The target is an anti-sigma factor antagonist from Actinoplanes aureus, possibly a single domain of the full protein. Its site is a largely hydrophobic surface formed by helices and neighbouring loops, with charged and polar residues around the rim.

Target sequence: MPAGIGATAIATVTEDRSDVAVLHLRGELDADTAPQLQATLSQLLERPVPRIVVDLTALKFCDSVGLSALITSRQVILARGGWLRLAGANPFLAALLDTVGLSTYFPTFPSVAAALDA

The starting design is a 69-residue minibinder with three helices: MISKEEAKKIFEERKEELFEELFKKFIGLDMSPKRARRLALQFLELIFELIEETGDEELLETFYEKFFE

Predicted complex (target, then binder):
Amino acid sequence: MPAGIGATAIATVTEDRSDVAVLHLRGELDADTAPQLQATLSQLLERPVPRIVVDLTALKFCDSVGLSALITSRQVILARGGWLRLAGANPFLAALLDTVGLSTYFPTFPSVAAALDA
Amino acid sequence: MISKEEAKKIFEERKEELFEELFKKFIGLDMSPKRARRLALQFLELIFELIEETGDEELLETFYEKFFE
């Protein structure tokens, strides 16, 4: 059986140009939803030089499991010469990232468009 | 530059202070006390795990500057 009833898809991917993936997160990132994020990131990390914008505009909450997945992915991505950029965090999520010490570790942008144009 | 061993020692010595800071900040973000406590513990555990296991000096420096300076 799948991981249970009631789990909602949290991550979808769109392509921008032929070389950037935009990973759209929504809802809450916690232990119930993090496996979907991890699976999606694993697929994106099959690219030889991953370039990823993580779209946080519809994400309401994030715990340590979700951030761990992003930290781990960033390490792999940078080793391959790619990048991972965060975009569109609401004030609560931006404050959460600052609180846990990650606001400067990830390049952050006010919008997906800004992250793509960086 | 902070070494892995220095970070681990400082973080362990200030562990309860850092928990209290995280908890207070999560409460200030209008979290319930139950969620704030759980999240503070989760992030404290994540920070310890990353200090132990990461080869990412940028991440270690980021945590040191945020929490120890």
């Amino acid at each position: 059986m799948p991981a249970g009833i009631g789990a909602t898809a949290i991550a979808t991917v769109t392509e921008d140009r032929s070389d950037v993936a935009v990973l759209h997160l929504r809802g809450e990132l916690d232990a119930d939803t993090a496996p979907q994020l991890q699976a999606t990131l694993s697929q994106l990390l099959e690219r030889p030089v991953p370039r990823i914008v993580v779209d946080l505009t519809a994400l309401k909450f994030c715990d340590s499991v979700g951030l761990s997945a992003l930290i781990t992915s960033r390490q792999v991505i940078l080793a391959r010469g790619g990048w991972l950029r965060l975009a569109g965090a609401n004030p609560f999520l931006a404050a959460l990232l600052d609180t846990v010490g990650l606001s400067t570790y990830f390049p952050t942008f006010p919008s997906v468009a800004a992250a793509l144009d960086a | 530059m902070i070494s892995k061993e220095e970070a681990k020692k400082i973080f362990e010595e200030r562990k309860e202070e850092l928990f209290e800071e995280l908890f207070k900040k999560f409460i200030g973000l209008d979290m319930s006390p139950k969620r704030a406590r759980r999240l503070a513990l989760q992030f404290l555990e994540l920070i310890f795990e990353l200090i132990e296991e990461t080869g990412d000096e940028e991440l270690l420096e980021t945590f040191y500057e945020k929490f120890f300076e």

All structures and effects on binding here are computed, so they are plausible estimates and not measurements.

At the start, binder helix 1 lies against target Phe92, Ala95, Leu96, Thr99 and Val100. Helix 2 runs from target Phe61 to Ile71, and helix 3 meets the target from Asp98 to Tyr105. Each step introduces mutations into the best design so far and is judged against it.

## Step 1

F26Q+L59N is predicted to be very harmful. Before the change, binder Phe26 rests against target Leu96, Thr99 and Val100, and binder Leu59 against target Tyr105. Afterwards the binder cannot be placed reliably. Both mutations put a polar amide at a hydrophobic contact, where shedding water is probably costly, but either could be responsible. Neither is kept.

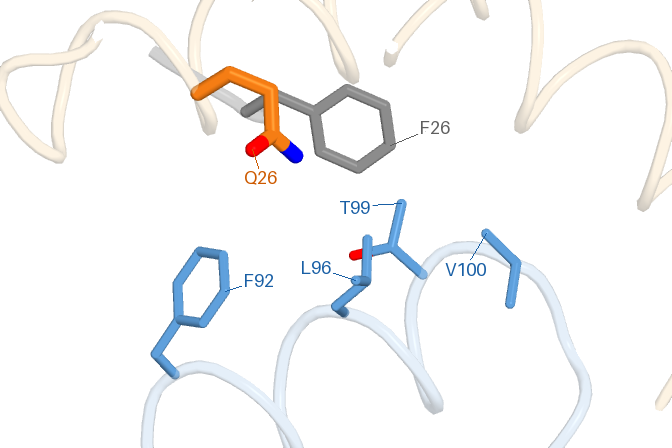
F26Q beside target Phe92, Leu96, Thr99 and Val100, with the old side chain gray, the new one orange and the target's residues blue. Dashes in these pictures mark polar contacts in a single prediction; the text follows the consensus of the predictions, so the two can differ.

## Step 2

F26W+L39V+D56H+K66S is also predicted to do great harm. Binder Trp26 lies against target Phe61, Phe92 and Leu96, while binder Val39 only grazes Phe61. Binder His56 hydrogen-bonds to target Gln75, but gives up the aspartate's salt bridge to target Arg74 and hydrogen bond to Tyr105. Binder Ser66 loses the lysine's salt bridge and backbone hydrogen bond to target Asp98. Losing both charge pairs may explain the result, though no mutation is isolated. The starting design stays.

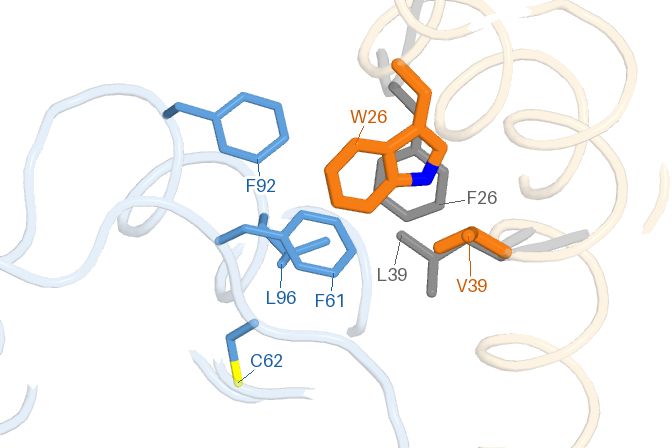
F26W and L39V near target Phe61, Phe92 and Leu96, with the old binder laid onto the new pose.

## Step 3

K25V+I47V is predicted to be helpful. In binder helix 1, Lys25 touches target Thr99, whereas its replacement Val25 meets target Phe92. Binder Val47, in helix 2, brushes target Val100. The neighbours rearrange too: binder Phe26 leaves target Leu96, Thr99 and Val100 for the rings of Phe61 and Phe92, and binder Leu18 reaches target Thr99.

A compact nonpolar side chain plausibly suits this patch better than lysine, although the two mutations share the credit. Both are carried forward.

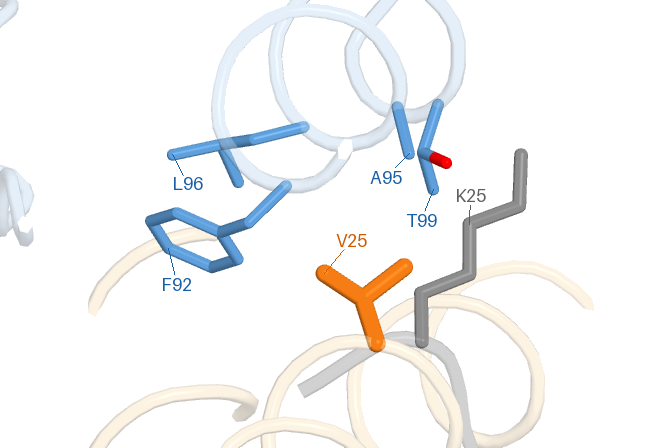
K25V beside target Phe92, Ala95, Leu96 and Thr99, with the old binder laid onto the new pose.

## Step 4

For Q42F+D56S+E58Y+L59Y, the prediction is severely harmful. Binder Gln42 has little contact to lose, only a light touch on target Ser64. Binder Asp56, Glu58 and Leu59, however, all surround target Tyr105, and Glu58 forms a salt bridge with target Arg74. No dependable arrangement emerges for the variant. Removing two acids and adding large rings may spoil this corner of the interface, and the set is dropped.

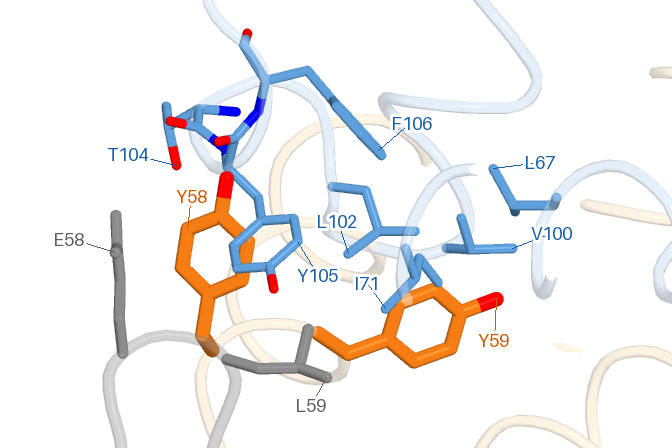
L59Y and E58Y near target Ile71, Leu102 and Tyr105, with the variant laid onto the earlier design's pose.

## Step 5

L29N+M31N+L39A+F43V is predicted to be helpful. Binder Leu29, which touches target Phe61 and Phe92, becomes an asparagine that keeps Phe92 and hydrogen-bonds to the backbone of target Lys60. In the following binder loop, Asn31 sits more firmly against target Phe61 than the methionine does.

Helix 2 loses bulk. Binder Ala39 only skims target Phe61 and Asp63. Binder Val43 retains target Asp63, Ser64 and Leu67 but releases Leu96 and Val100. Meanwhile binder Val25 gains target Ala95 and Leu96, and binder Phe26 regains Leu96. Smaller side chains on helix 2 may let helix 1 settle more closely. All four mutations are kept.

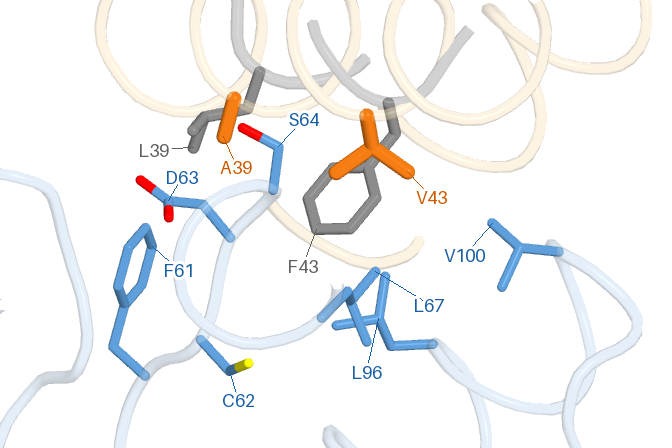
F43V and L39A near target Phe61, Asp63, Ser64, Leu67 and Leu96.

## Step 6

S3D+A39L+V43F+F67L, which includes two reversals, is predicted to be harmful. Binder position 3 stays clear of the target, and binder Leu67 touches target Val100 as the phenylalanine does. Binder Leu39 returns to target Phe61, and binder Phe43 again reaches target Leu96 and Val100.

Yet binder Asn29 loses its hydrogen bond to target Lys60, binder Asn31 leaves target Phe61, and binder Arg35 loses its salt bridge to target Glu28. This supports the inference that bulk on helix 2 comes at the expense of nearby contacts. The step 5 design stands.

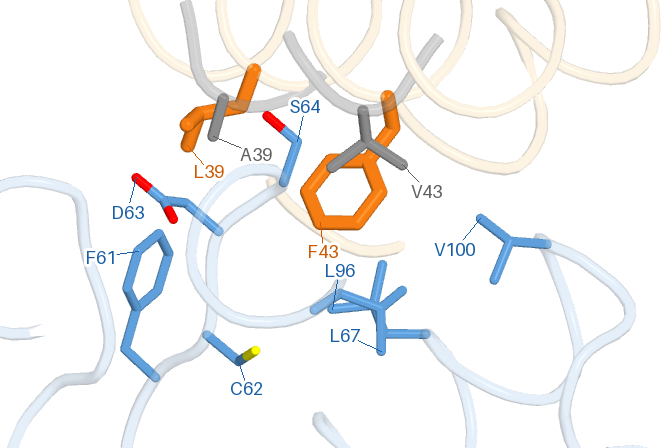
V43F and A39L near target Phe61, Asp63, Leu96 and Val100.

## Step 7

L22I+R35V+L59K+F63Y is predicted to be strongly harmful. Binder position 22 moves from target Thr99 to Val100. Binder Val35 still touches target Phe61 but cannot replace the arginine's salt bridges to target Glu28 and Asp30. Binder Lys59 trades contact with target Tyr105 for a position near the like-charged Arg74. Binder Tyr63 loses the phenylalanine's contact with target Leu102. Lost attraction, added repulsion and poorer packing could all contribute, and nothing is kept.

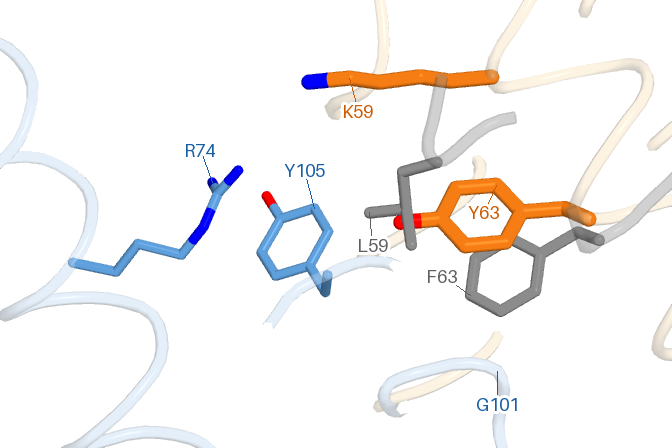
L59K and F63Y near target Arg74, Gly101 and Tyr105, with the old binder laid onto the new pose.

## Step 8

Great harm is predicted for V25L+F63D. Binder Val25 fits against target Phe92, Ala95 and Leu96, while the longer leucine meets only Ala95 and Thr99. Binder Asp63 touches target Thr104 instead of Leu102, and binder Asp56 loses its hydrogen bonds to target Gln75 and Tyr105. Replacing a hydrophobic ring with a charge is a likely cost, though the leucine may also fit poorly. The pair is discarded.

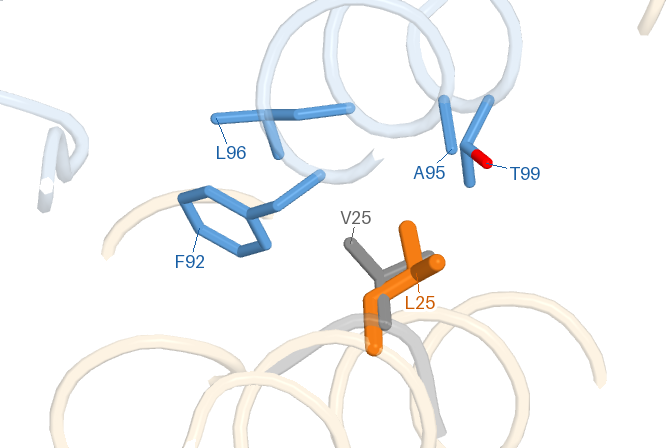
V25L beside target Phe92, Ala95, Leu96 and Thr99.

## Step 9

I2V+T62A is predicted to be helpful. Binder position 2 has no lasting contact with the target in either form. In binder helix 3, Thr62 leans on target Tyr105, whereas Ala62 only lightly touches target Gly101, Thr104 and Tyr105. The contacts do not explain the gain. Alanine favors a helix more than threonine does, which may contribute. Both mutations join the best design so far.

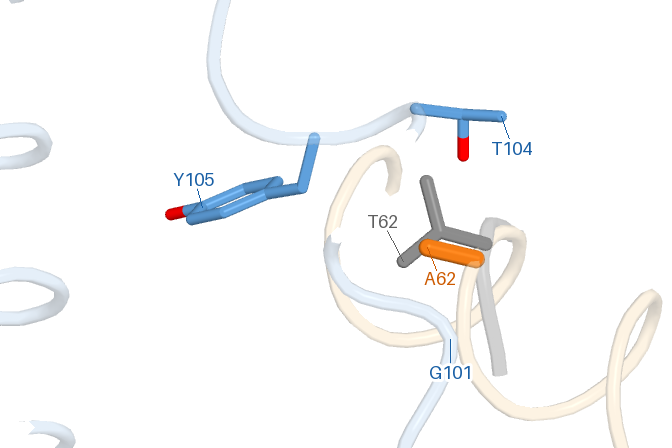
T62A beside target Gly101, Thr104 and Tyr105.

## Step 10

E21N+F63S is predicted to be very harmful. Binder position 21 just grazes target Thr99 before and after. Binder Ser63 loses target Leu102 and makes only faint contact with Val100 and Gly101, while binder Asp56 no longer rests against target Gln75. Tyrosine, aspartate and serine at binder position 63 all lose Leu102, which suggests that phenylalanine matters here, although each comes with other mutations. Phe63 and Glu21 stay in the binder.

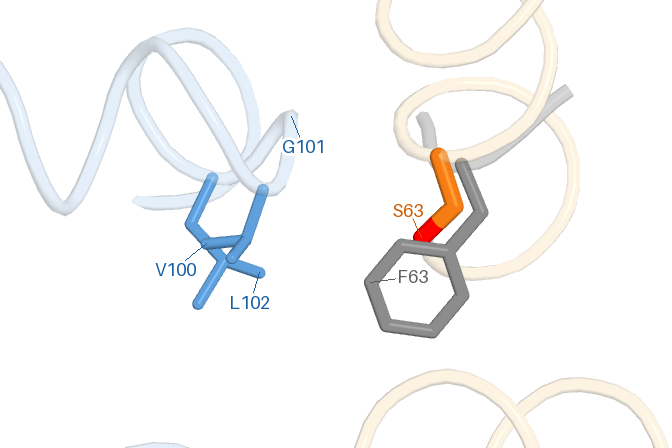
F63S beside target Val100, Gly101 and Leu102.

## Step 11

R38E+E69Q is predicted to be harmless, with no real gain either. Neither binder position, in helix 2 or at the chain's end, holds a contact with the target before or after. That is presumably why even a charge reversal is tolerated. The best design so far is unchanged.

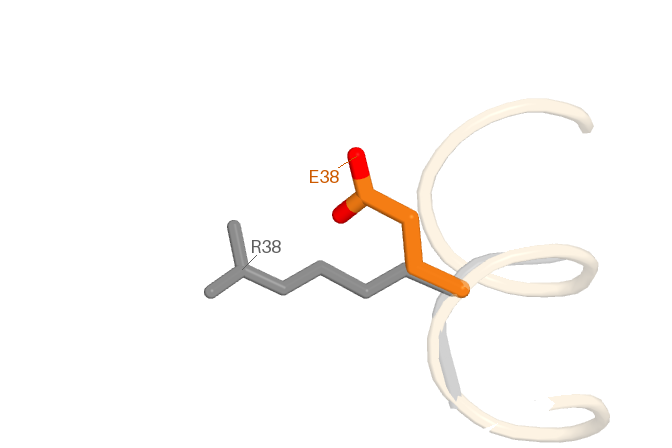
R38E, with no target residue close enough to be drawn.

## Step 12

The conservative pair E65D+K66R is predicted to be neutral. Binder position 65 makes no regular contact with the target. Binder Arg66 loses the lysine's salt bridge and backbone hydrogen bond to target Asp98, but hydrogen-bonds to the backbone of Thr99 and remains against Gly101. That particular salt bridge therefore seems dispensable when a long, positive side chain finds another backbone partner. The pair is not adopted.

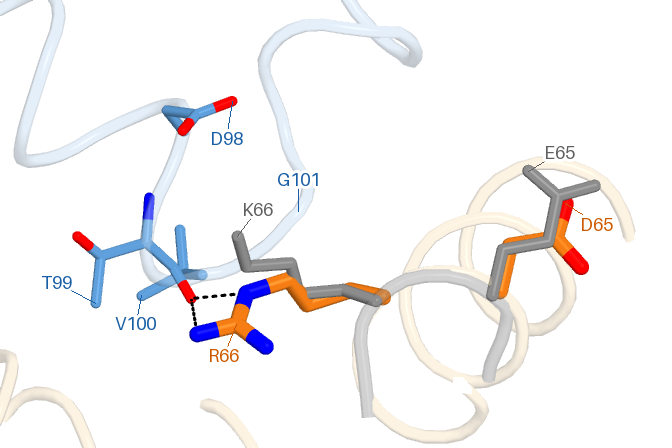
K66R and E65D near target Asp98, Thr99 and Gly101.

## Step 13

F26L+A39R+V47A+K66D is predicted to be severely harmful. The whole binder shifts. Its Leu26 keeps target Phe92 but loses Phe61 and Leu96, and its Ala47 has only slight contact with target Thr99 and Val100. Binder Asp66 abandons target Asp98, whose charge it now shares, and hydrogen-bonds to Thr104. Binder Arg39 gains a salt bridge to target Glu28, but these new polar contacts apparently cannot offset the losses. The set is dropped.

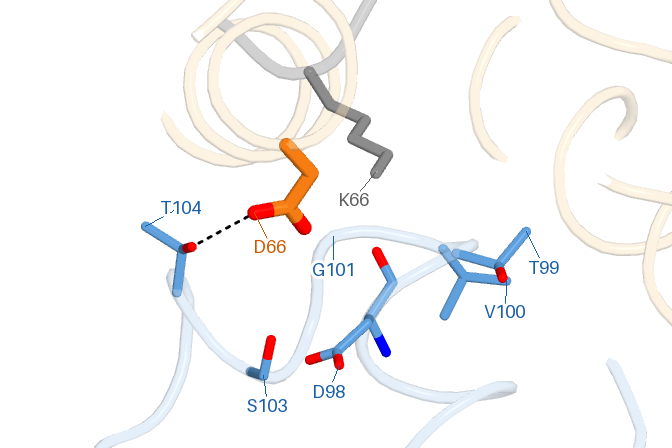
K66D near target Asp98, Thr99, Gly101 and Thr104.

## Step 14

With F26I+N31W, the predicted effect is again very harmful. Binder Ile26 keeps target Phe61 but loses Phe92 and Leu96. Binder Trp31 touches target Phe61, as the asparagine does, while nearby binder Arg35 loses both Phe61 and its salt bridge to target Asp30. Isoleucine may be too short to span the patch, and tryptophan may crowd the loop. Neither is kept.

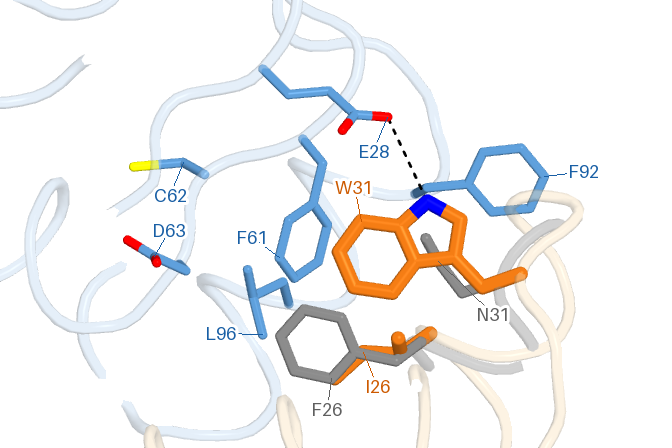
F26I and N31W near target Phe61, Phe92 and Leu96.

## Step 15

E5K+K66R is predicted to be harmless, leaving the design about level. Binder position 5 stays out of the interface. Binder Arg66 again exchanges the bonds to target Asp98 for a hydrogen bond to the Thr99 backbone, and this time also touches target Val100. The repeat suggests that arginine is a fair substitute, but the design retains lysine and Glu5.

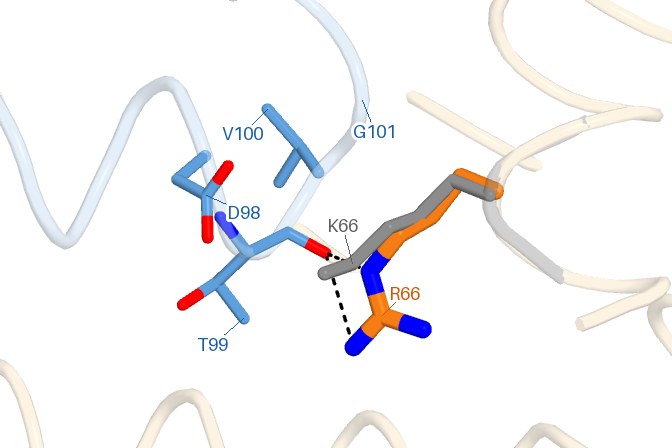
K66R beside target Asp98, Thr99, Val100 and Gly101.

## Step 16

L18Y+F26W+Q42M+A62S is predicted to be harmless overall. Binder Tyr18 loses the leucine's contact with target Thr99, and binder Met42 remains marginal beside target Ser64. Binder Trp26 preserves the contacts with target Phe61, Phe92 and Leu96, adds Asp63, and hydrogen-bonds to the backbone of Cys62. Binder Ser62 hydrogen-bonds to target Thr104 and the Gly101 backbone.

Gains and losses may cancel. Tryptophan can evidently be accommodated at binder position 26, so the harm in step 2 may come from the other mutations or the different background. With no clear advantage, this set is not adopted.

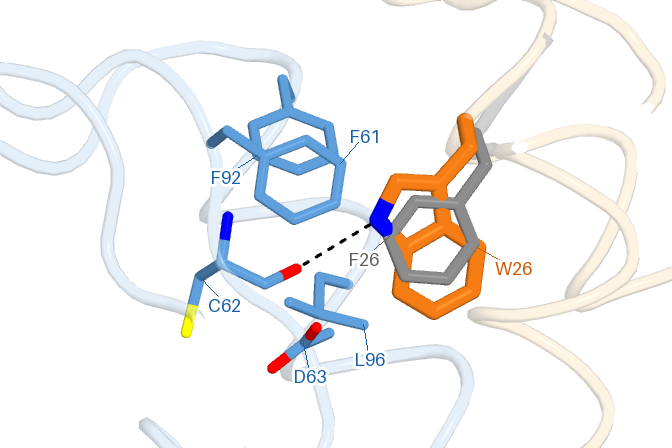
F26W among target Phe61, Cys62, Asp63, Phe92 and Leu96.

## Step 17

L18W+V25Y+D56T+A62L is predicted to do great harm. Beforehand, binder Leu18 touches target Thr99, binder Val25 fits against target Phe92, Ala95 and Leu96, and binder Ala62 sits near target Gly101. All three grow, while binder Asp56, which hydrogen-bonds to target Gln75 and Tyr105, loses its carboxylate. The variant has no trustworthy placement, so crowding and lost hydrogen bonds are only possible explanations. It is discarded.

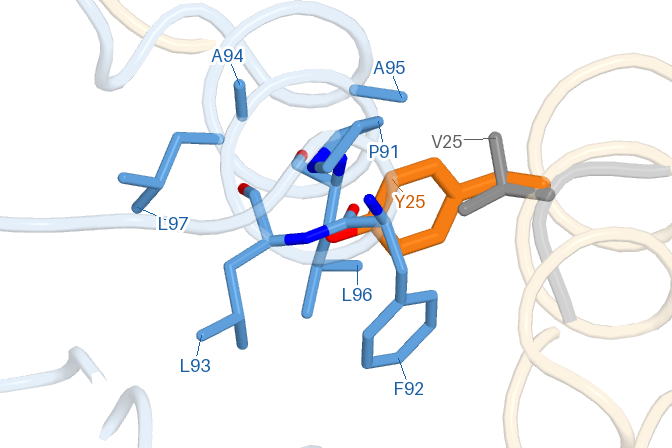
V25Y near target Phe92, Ala95 and Leu96, with the variant laid onto the earlier design's pose.

## Step 18

F26I+K66N is predicted to be strongly harmful. It removes the binder ring spanning target Phe61, Phe92 and Leu96, along with the lysine that bonds to target Asp98. The resulting complex is too uncertain for its contacts to be read. The outcome fits earlier losses with isoleucine at binder position 26 and short side chains at 66, without separating the two. Neither is kept.

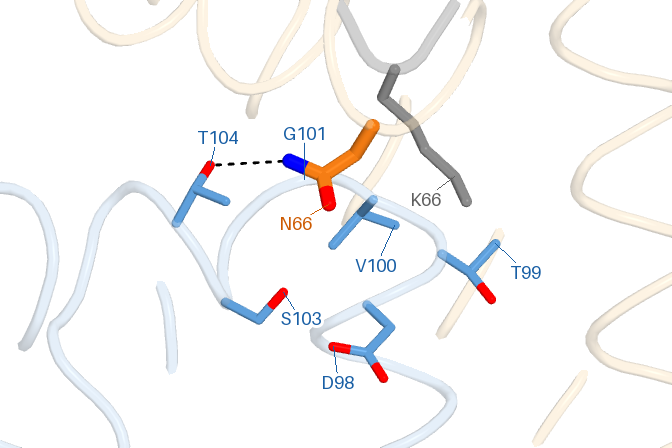
K66N near target Asp98, Thr99, Gly101 and Thr104.

## What this target wants

The overall best is the step 9 design, carrying I2V+K25V+L29N+M31N+L39A+F43V+I47V+T62A. It is predicted to be far better than the start, and its interface is modelled with confidence.

Final sequence: MVSKEEAKKIFEERKEELFEELFKVFIGNDNSPKRARRAALQVLELVFELIEETGDEELLEAFYEKFFE

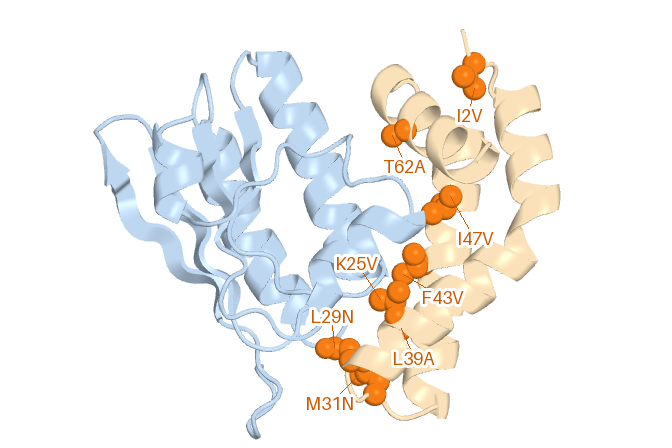
The whole final complex, with the target pale blue, the binder pale orange and the side chains that differ from the start as orange spheres.

Because the mutations come in groups, the preferences at single positions are inferences. On binder helix 1, the predictions favor a compact valine at 25 and an aromatic residue at 26, phenylalanine or possibly tryptophan, together covering target Phe61, Phe92, Ala95 and Leu96. Leucines at binder positions 18 and 22 cover target Thr99. Toward the adjoining loop, binder Asn29 bonds to the target Lys60 backbone and binder Asn31 meets target Phe61.

On binder helix 2, they favor Arg35 opposite target Glu28 and Asp30, and small side chains at 39, 43 and 47. Binder Val43 and Leu46 lie along target Ser64 and Leu67, and binder Val47 meets target Val100.

Around binder helix 3, they favor Asp56 for hydrogen bonds to target Gln75 and Tyr105, Glu58 opposite target Arg74, and Leu59 against target Ile71 and Tyr105. The binder also does best with a small residue at 62, phenylalanine at 63 against target Leu102, and lysine or arginine at 66 beside target Asp98 and Thr99.

The predictions argue against enlarging binder position 25, restoring bulk at 39 and 43, losing the ring at 26, putting polar groups at 59 or 63, and shortening 66. They also disfavor removing the binder's charges at 35, 56 and 58, or placing a positive charge near target Arg74.